# Reshaping a minibinder's interface with ribonuclease VapC

The target was VapC from Pseudomonadota, a ribonuclease of the kind found in bacterial toxin–antitoxin systems. Its site was a largely helical surface, with a hydrophobic stretch bordered by charged side chains and loops.

Target sequence: MILVDSSVWIDFFRGGHSAPSLVLTQCLGDSSREVGMPDLVLFEVMRGFREGRLMREAQALMGALPQVEIGGAQNALQAAERYRRLRAAGRTVRSPIDILLASYCMTHGHVLLHRDADFESLKDLGGLDTWPQ

The starting minibinder had 66 residues and three helices: DEEEEEEEEEEFDRYLKELKAIYKKDRASGKSGDSRDAFAYIFVKVLDLLLDRFDDDDFDFDFFAQ

Folding the sequences together gives this model.
Amino acid sequence: MILVDSSVWIDFFRGGHSAPSLVLTQCLGDSSREVGMPDLVLFEVMRGFREGRLMREAQALMGALPQVEIGGAQNALQAAERYRRLRAAGRTVRSPIDILLASYCMTHGHVLLHRDADFESLKDLGGLDTWPQ
Amino acid sequence: DEEEEEEEEEEFDRYLKELKAIYKKDRASGKSGDSRDAFAYIFVKVLDLLLDRFDDDDFDFDFFAQ
């Protein structure tokens, strides 16, 4: 399954033509590829909408994707361990959601589609399959 | 133009209804290749209609520009 970071969704909504946004379009249109929607990514994207029809449309559309719970206790503990390893190696991750998402992808063998250089530290742990690599 | 936007909203609602029907059917009987093809096609159509009406007044991009 492909899990998509909120920054890619936001660039996509902005009308961006970045490489990750184009890859998102290709994945959504490819029946051989399944795009999942993490609960905390849904939170990050939806909190940016103002109340109205487009908010309700976006909610309905994103809710039609396979829902993935990354905010549960099991992933929280695994992500905390991975975070401690990063800190011991002198690395930092600013976003709690970024490490929860990356940790979930590592544990379940999902591909992470992202556009944020902050994931570079997480890739150093190994076992994170990303686009871009 | 208001007429084009209203037409797109009606088209969005129609496709979204079809998308929900596919999702509901997949949960009841399991997924198939034809069902996944239909879902992917309609999802992108619905998404395109949403993007055609997307406006800076509807989303706070500055919140994420940090």

All structures and binding changes described here were computed, and none was measured in a laboratory. Each variant was made from the best design so far, called the reference, and compared with it. Edited positions always belong to the binder.

## The last loop and helix 3

The binder with D to S at position 56 and F to V at position 64 was predicted to be a comparable hit to the starting reference. Loop position 56 lost its backbone hydrogen bond to target R50. In helix 3, the smaller valine still touched target I10 but traded E44 and G48 for R47. Neither edit was kept.

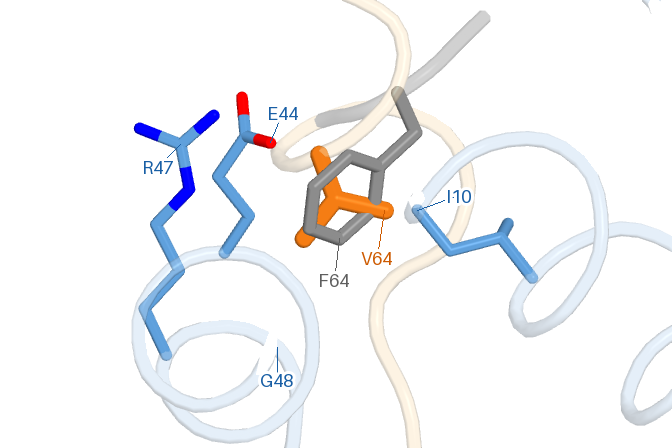
F to V at position 64 beside target I10, E44, R47 and G48, with the old side chain gray, the new one orange and target residues blue. Throughout, dashed lines are the polar contacts of just the one model drawn; the text counts only contacts that most of the models share.

Predicted affinity following D to Q at position 56 turned out essentially unchanged. The hydrogen bond to target R50 gave way to one with the backbone of target R14, again suggesting that the original bond was dispensable. The reference stayed.

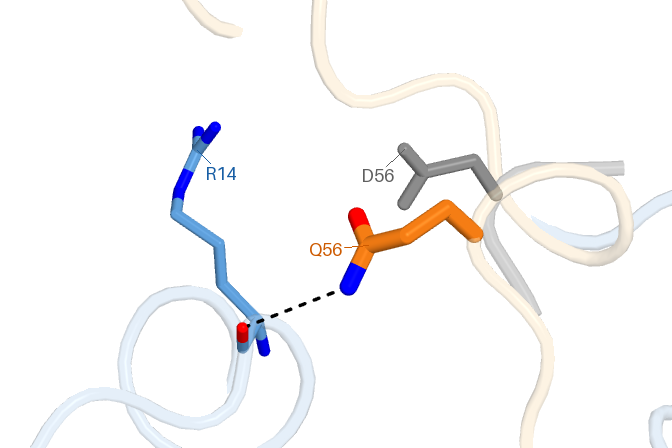
D to Q at position 56, with target R14.

## The rim of the interface

For Y to M at position 23, modelled binding to the target was higher. The helix 1 tyrosine had only grazed target A64, whereas methionine settled against it, perhaps because a flexible nonpolar chain fitted more easily around the small methyl group. This variant became the reference.

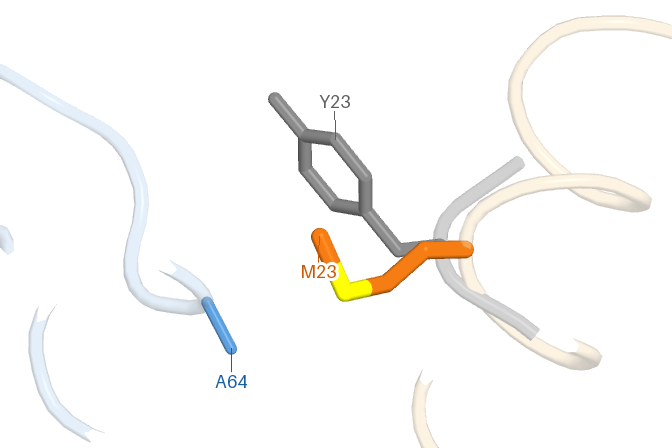
Y to M at position 23, with target A64.

For the variant with D to K at position 57, the computed strength of binding persisted. This loop residue bonded to target R50 through its backbone, which could explain why reversing its charge mattered little. The edit was not retained.

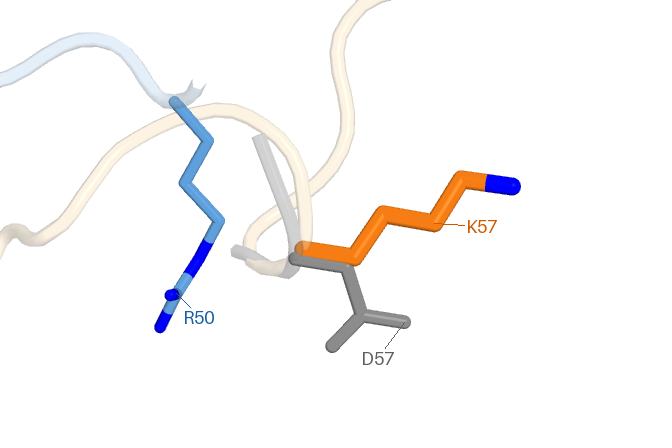
D to K at position 57, with target R50.

The binder bearing E to D at position 9 underperformed the reference in prediction. The shorter helix 1 residue kept its salt bridge with target R53, but lost a backbone hydrogen bond to it and sat near target E57. Repulsion between the two acids may have contributed, and the edit was dropped.

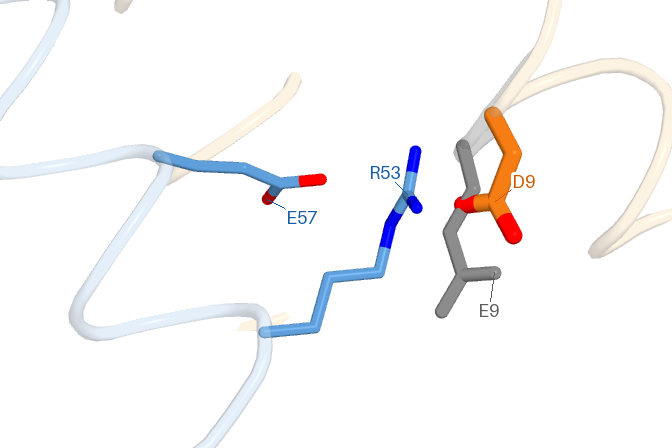
E to D at position 9, with target R53 and E57.

## The hydrophobic face

Against the target, the variant with F to G at position 59 and F to V at position 61 was predicted to perform far worse than the reference. Binder F59, in the last loop, had lain against target I10, V45, G48 and F49, while F61 in helix 3 had covered target I10, F13 and R14. The variant could not be placed reliably, plausibly because so much nonpolar surface was gone, and it was discarded.

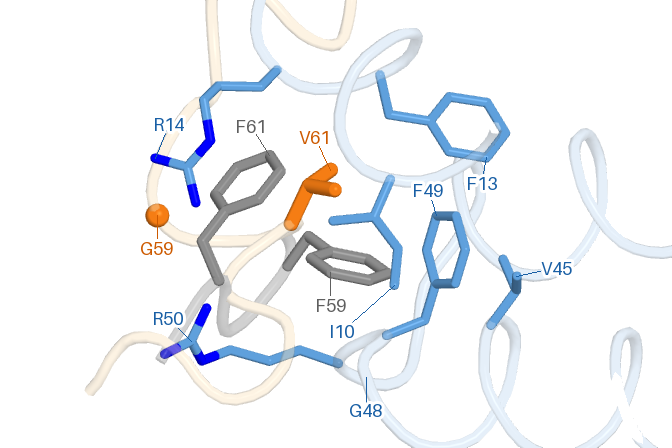
F to G at position 59 and F to V at position 61, laid onto the reference pose beside target I10, F13, R14, V45, G48, F49 and R50.

The binder with L to F at position 51 and F to E at position 59 was a far weaker predicted hit than the reference. Its helix 2 leucine had touched target F12 and F13, and no dependable arrangement now emerged. Burying a charge at position 59 was a likely cost, though the bulkier residue at 51 could also have interfered. Both edits were dropped.

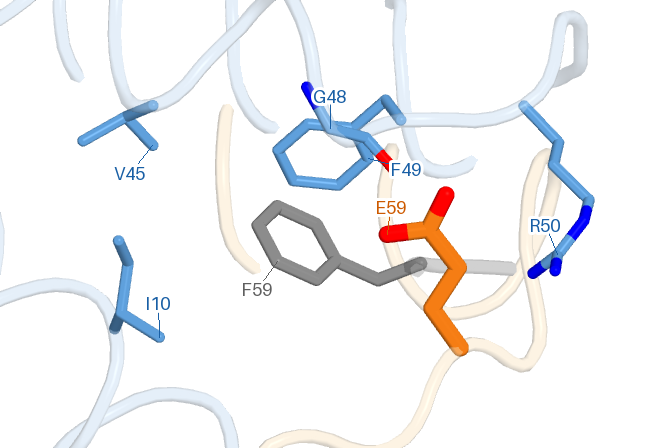
F to E at position 59, laid onto the reference pose beside target I10, V45, G48, F49 and R50.

Computed affinity following L to F at position 16 and L to M at position 47 turned out higher. From helix 1, phenylalanine kept target A60 and reached L61 as well. In helix 2, methionine preserved the contacts with target F12 and L61. Fuller coverage of L61 may have outweighed binder F39 losing target A64, but neither edit was tested alone. Both entered the reference.

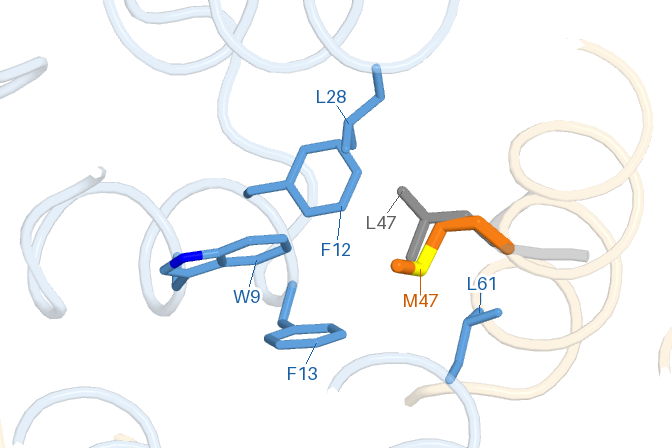
L to M at position 47, with target W9, F12, F13, L28 and L61.

## The acidic end of helix 1

For E to K at position 8 and E to A at position 9, predicted binding was steady. Position 8 had no lasting target contact with either charge. Alanine still rested against target R53, though without the backbone hydrogen bond. The reference was unchanged.

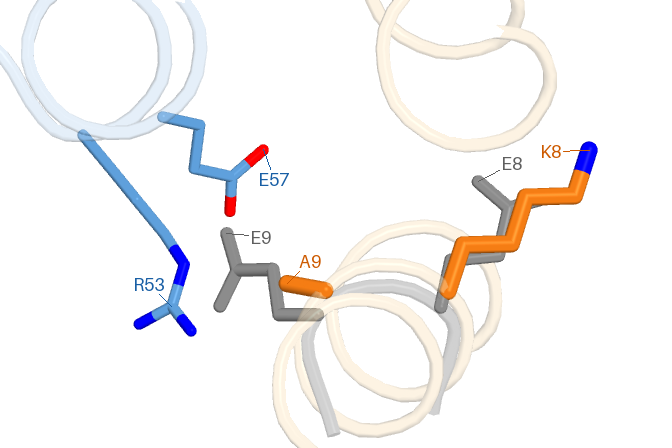
E to A at position 9 and E to K at position 8, with target R53 and E57.

For the variant with only E to A at position 9, the expected strength of binding held. Alanine kept both the packing and the backbone hydrogen bond with target R53. Thus the position seemed not to need an acid, and aspartate had more likely suffered from a poorly placed charge. This edit was not carried forward.

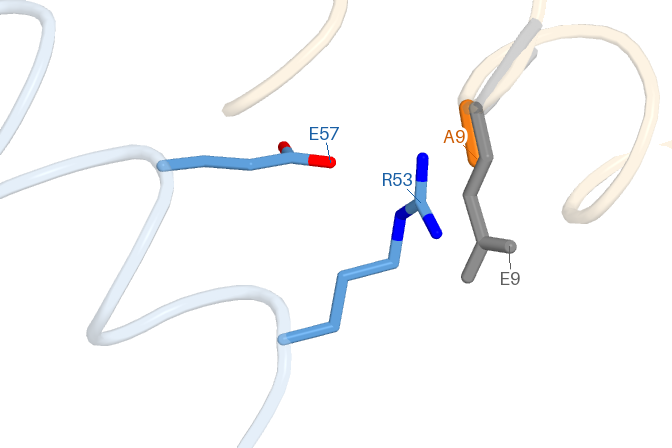
E to A at position 9, with target R53 and E57.

## Helix 2 and its neighbors

The binder bearing M to R at position 47 and L to A at position 50 fell far below the reference in prediction. Methionine had contacted target F12 and L61, and leucine target F13, E57 and A58. The variant had no convincing placement and was rejected. A buried charge, a cavity left by alanine, or both could have been responsible.

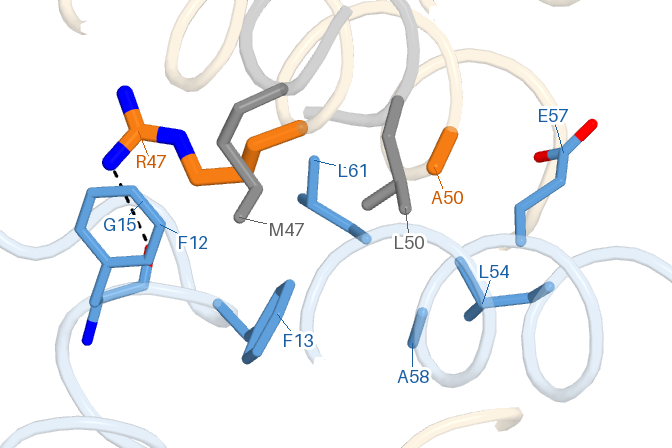
M to R at position 47 and L to A at position 50, with target F12, F13, G15, L54, E57, A58 and L61.

The variant with F to T at position 54 and F to I at position 59 performed far worse than the reference when modelled. Binder F54 had nestled against target F13 and F49, whereas threonine merely brushed target F13 and L54. Isoleucine kept target G48 and F49 but lost I10, V45 and the bond to R50. These smaller, branched loop residues probably underfilled the site, and neither was kept.

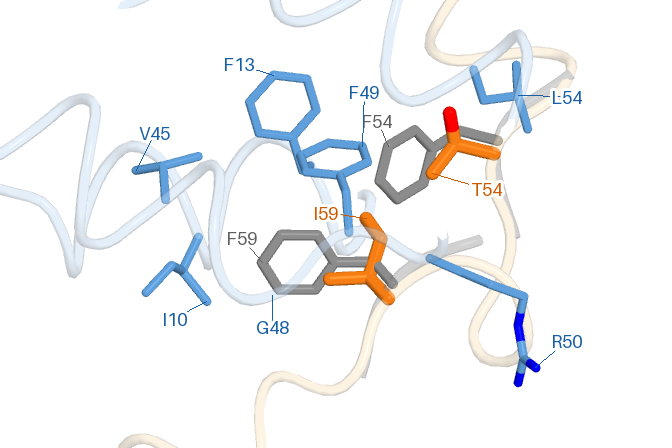
F to I at position 59 and F to T at position 54, with target I10, F13, V45, G48, F49, R50 and L54.

The binder with F to Y at position 54 was predicted to be a far weaker hit than the reference. The ring still met target F13 and F49, although binder F61 lost target F13 and binder L50 shifted from target E57 to L54. These modest changes did not readily explain so large a drop; the hydroxyl may have been costly to bury. The edit was rejected.

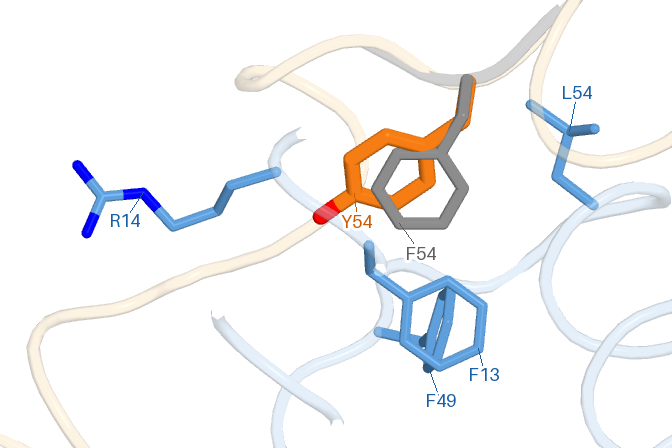
F to Y at position 54, with target F13, R14, F49 and L54.

Modelled affinity following F to I at position 16 and F to A at position 59 turned out far lower. One edit removed the ring against target A60 and L61, the other the ring against target I10, V45, G48 and F49. No trustworthy complex emerged, and the pair was dropped. Every variant lacking binder F59 had fared badly, though always with a second edit.

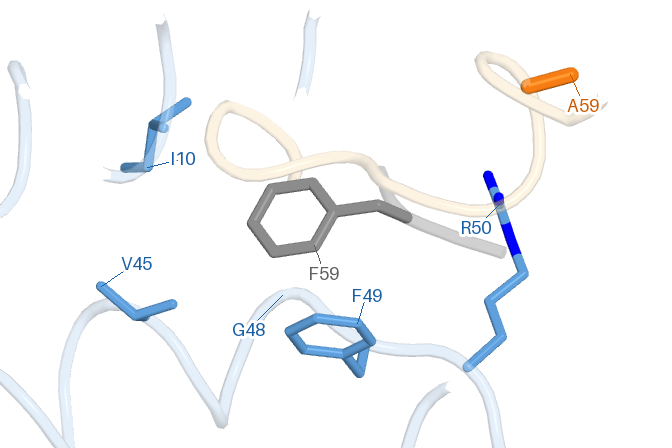
F to A at position 59, laid onto the reference pose beside target I10, V45, G48, F49 and R50.

For R to Q at position 53, computed binding was far lower. Despite lying near the target's own R53, this helix 2 arginine had formed a salt bridge with target E57 and leaned on target L54. With neutral glutamine, the binder's placement became uncertain, suggesting that those interactions outweighed the repulsion. Arginine stayed.

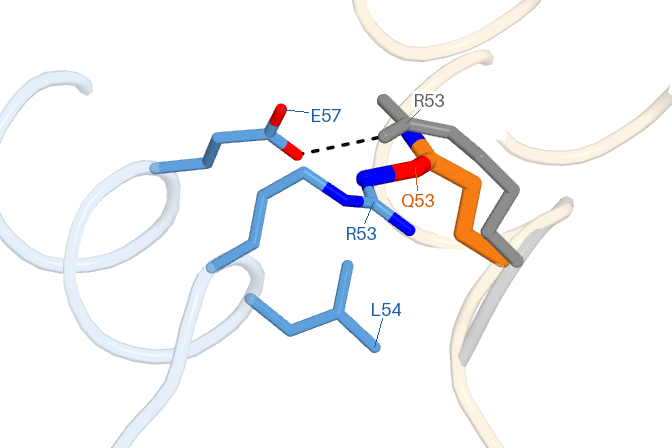
R to Q at binder position 53, with target R53, L54 and E57.

For the variant with F to L at position 16 and L to Y at position 51, the predicted strength of binding shrank sharply. Leucine lost target L61, while tyrosine kept target F12 but left F13 for G15 and G16. Both changes plausibly loosened the hydrophobic center, and neither was adopted.

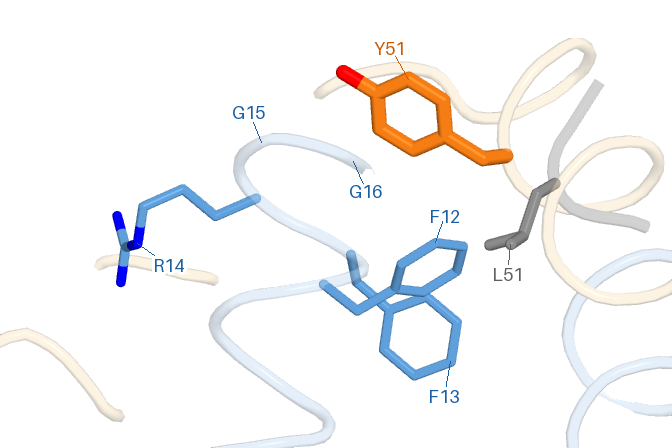
L to Y at position 51, with target F12, F13, R14, G15 and G16.

## The aromatic flanks

The binder bearing F to M at position 16 and F to Q at position 61 was predicted to underperform the reference. Methionine preserved the contacts with target A60 and L61, but glutamine made no lasting ones, and binder F59 lost target I10 and V45. That pointed to position 61 without isolating it. Both edits were discarded.

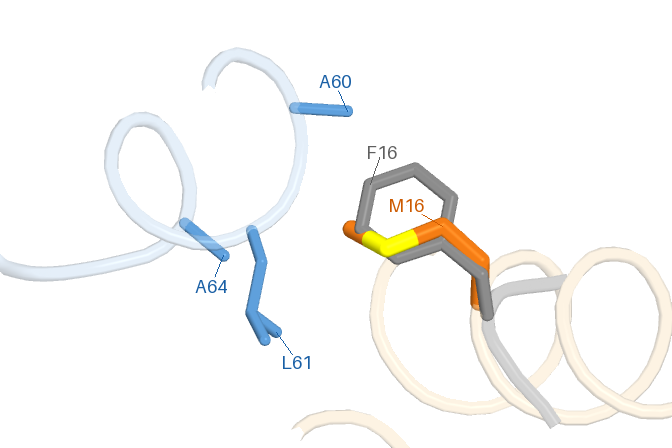
F to M at position 16, with target A60, L61 and A64.

Against the target, the variant with F to L at position 54 and F to Y at position 64 was predicted to perform better than the reference. Leucine still met target F13 and F49, so position 54 apparently needed no ring. Tyrosine stayed against target I10, E44 and G48, lost R47, and added hydrogen bonds to the backbone of E44, V45 and G48. Its hydroxyl offered a plausible gain, although the edits were not separated. Both were kept.

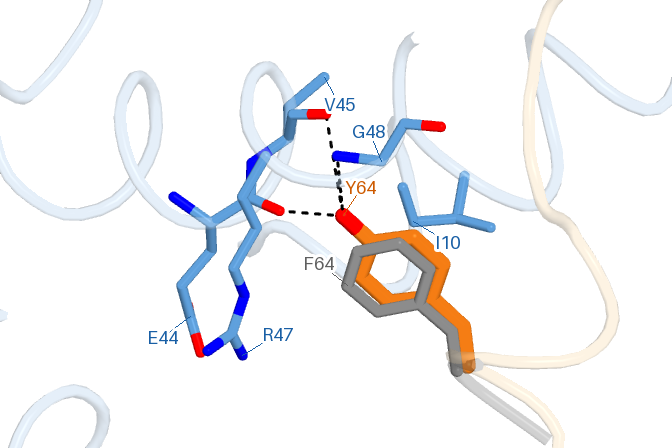
F to Y at position 64, with target I10, E44, V45, R47 and G48.

## The whole interface

That variant was the best overall and was predicted to bind far better than the start. It carried the new residues F16, M23, M47, L54 and Y64.

Final sequence: DEEEEEEEEEEFDRYFKELKAIMKKDRASGKSGDSRDAFAYIFVKVMDLLLDRLDDDDFDFDFYAQ

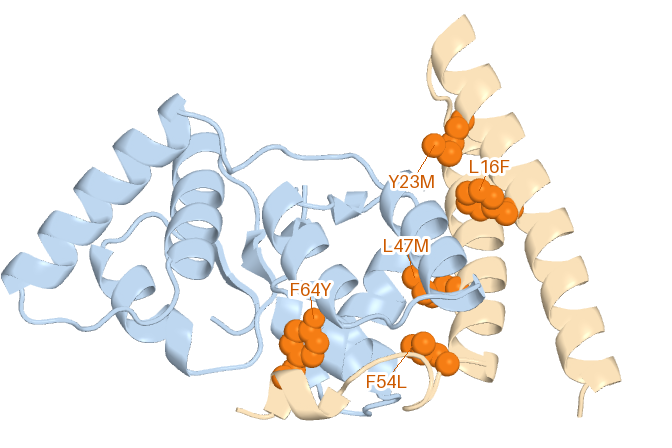
The final complex, with the target pale blue, the binder pale orange and side chains that differ from the start as orange spheres.

The predictions favored a continuous nonpolar face, with binder F43, M47, L50 and L51 covering the region around target F12, F13 and L61, and binder F16 and M23 extending it over target A60 and A64. They also favored phenylalanine at binder positions 59 and 61, and leucine or phenylalanine at 54. The preferred polar groups had specific partners: binder R53 paired with target E57, and binder Y64 with the target backbone. Much of this evidence came from paired edits, and binder F43 was never varied.

Binder positions 8, 56 and 57 tolerated the changes tried, and position 9 accepted alanine. The predictions argued against aspartate at 9, glutamine at 53, tyrosine at 54, and variants that put charged, polar or much smaller side chains into the hydrophobic center.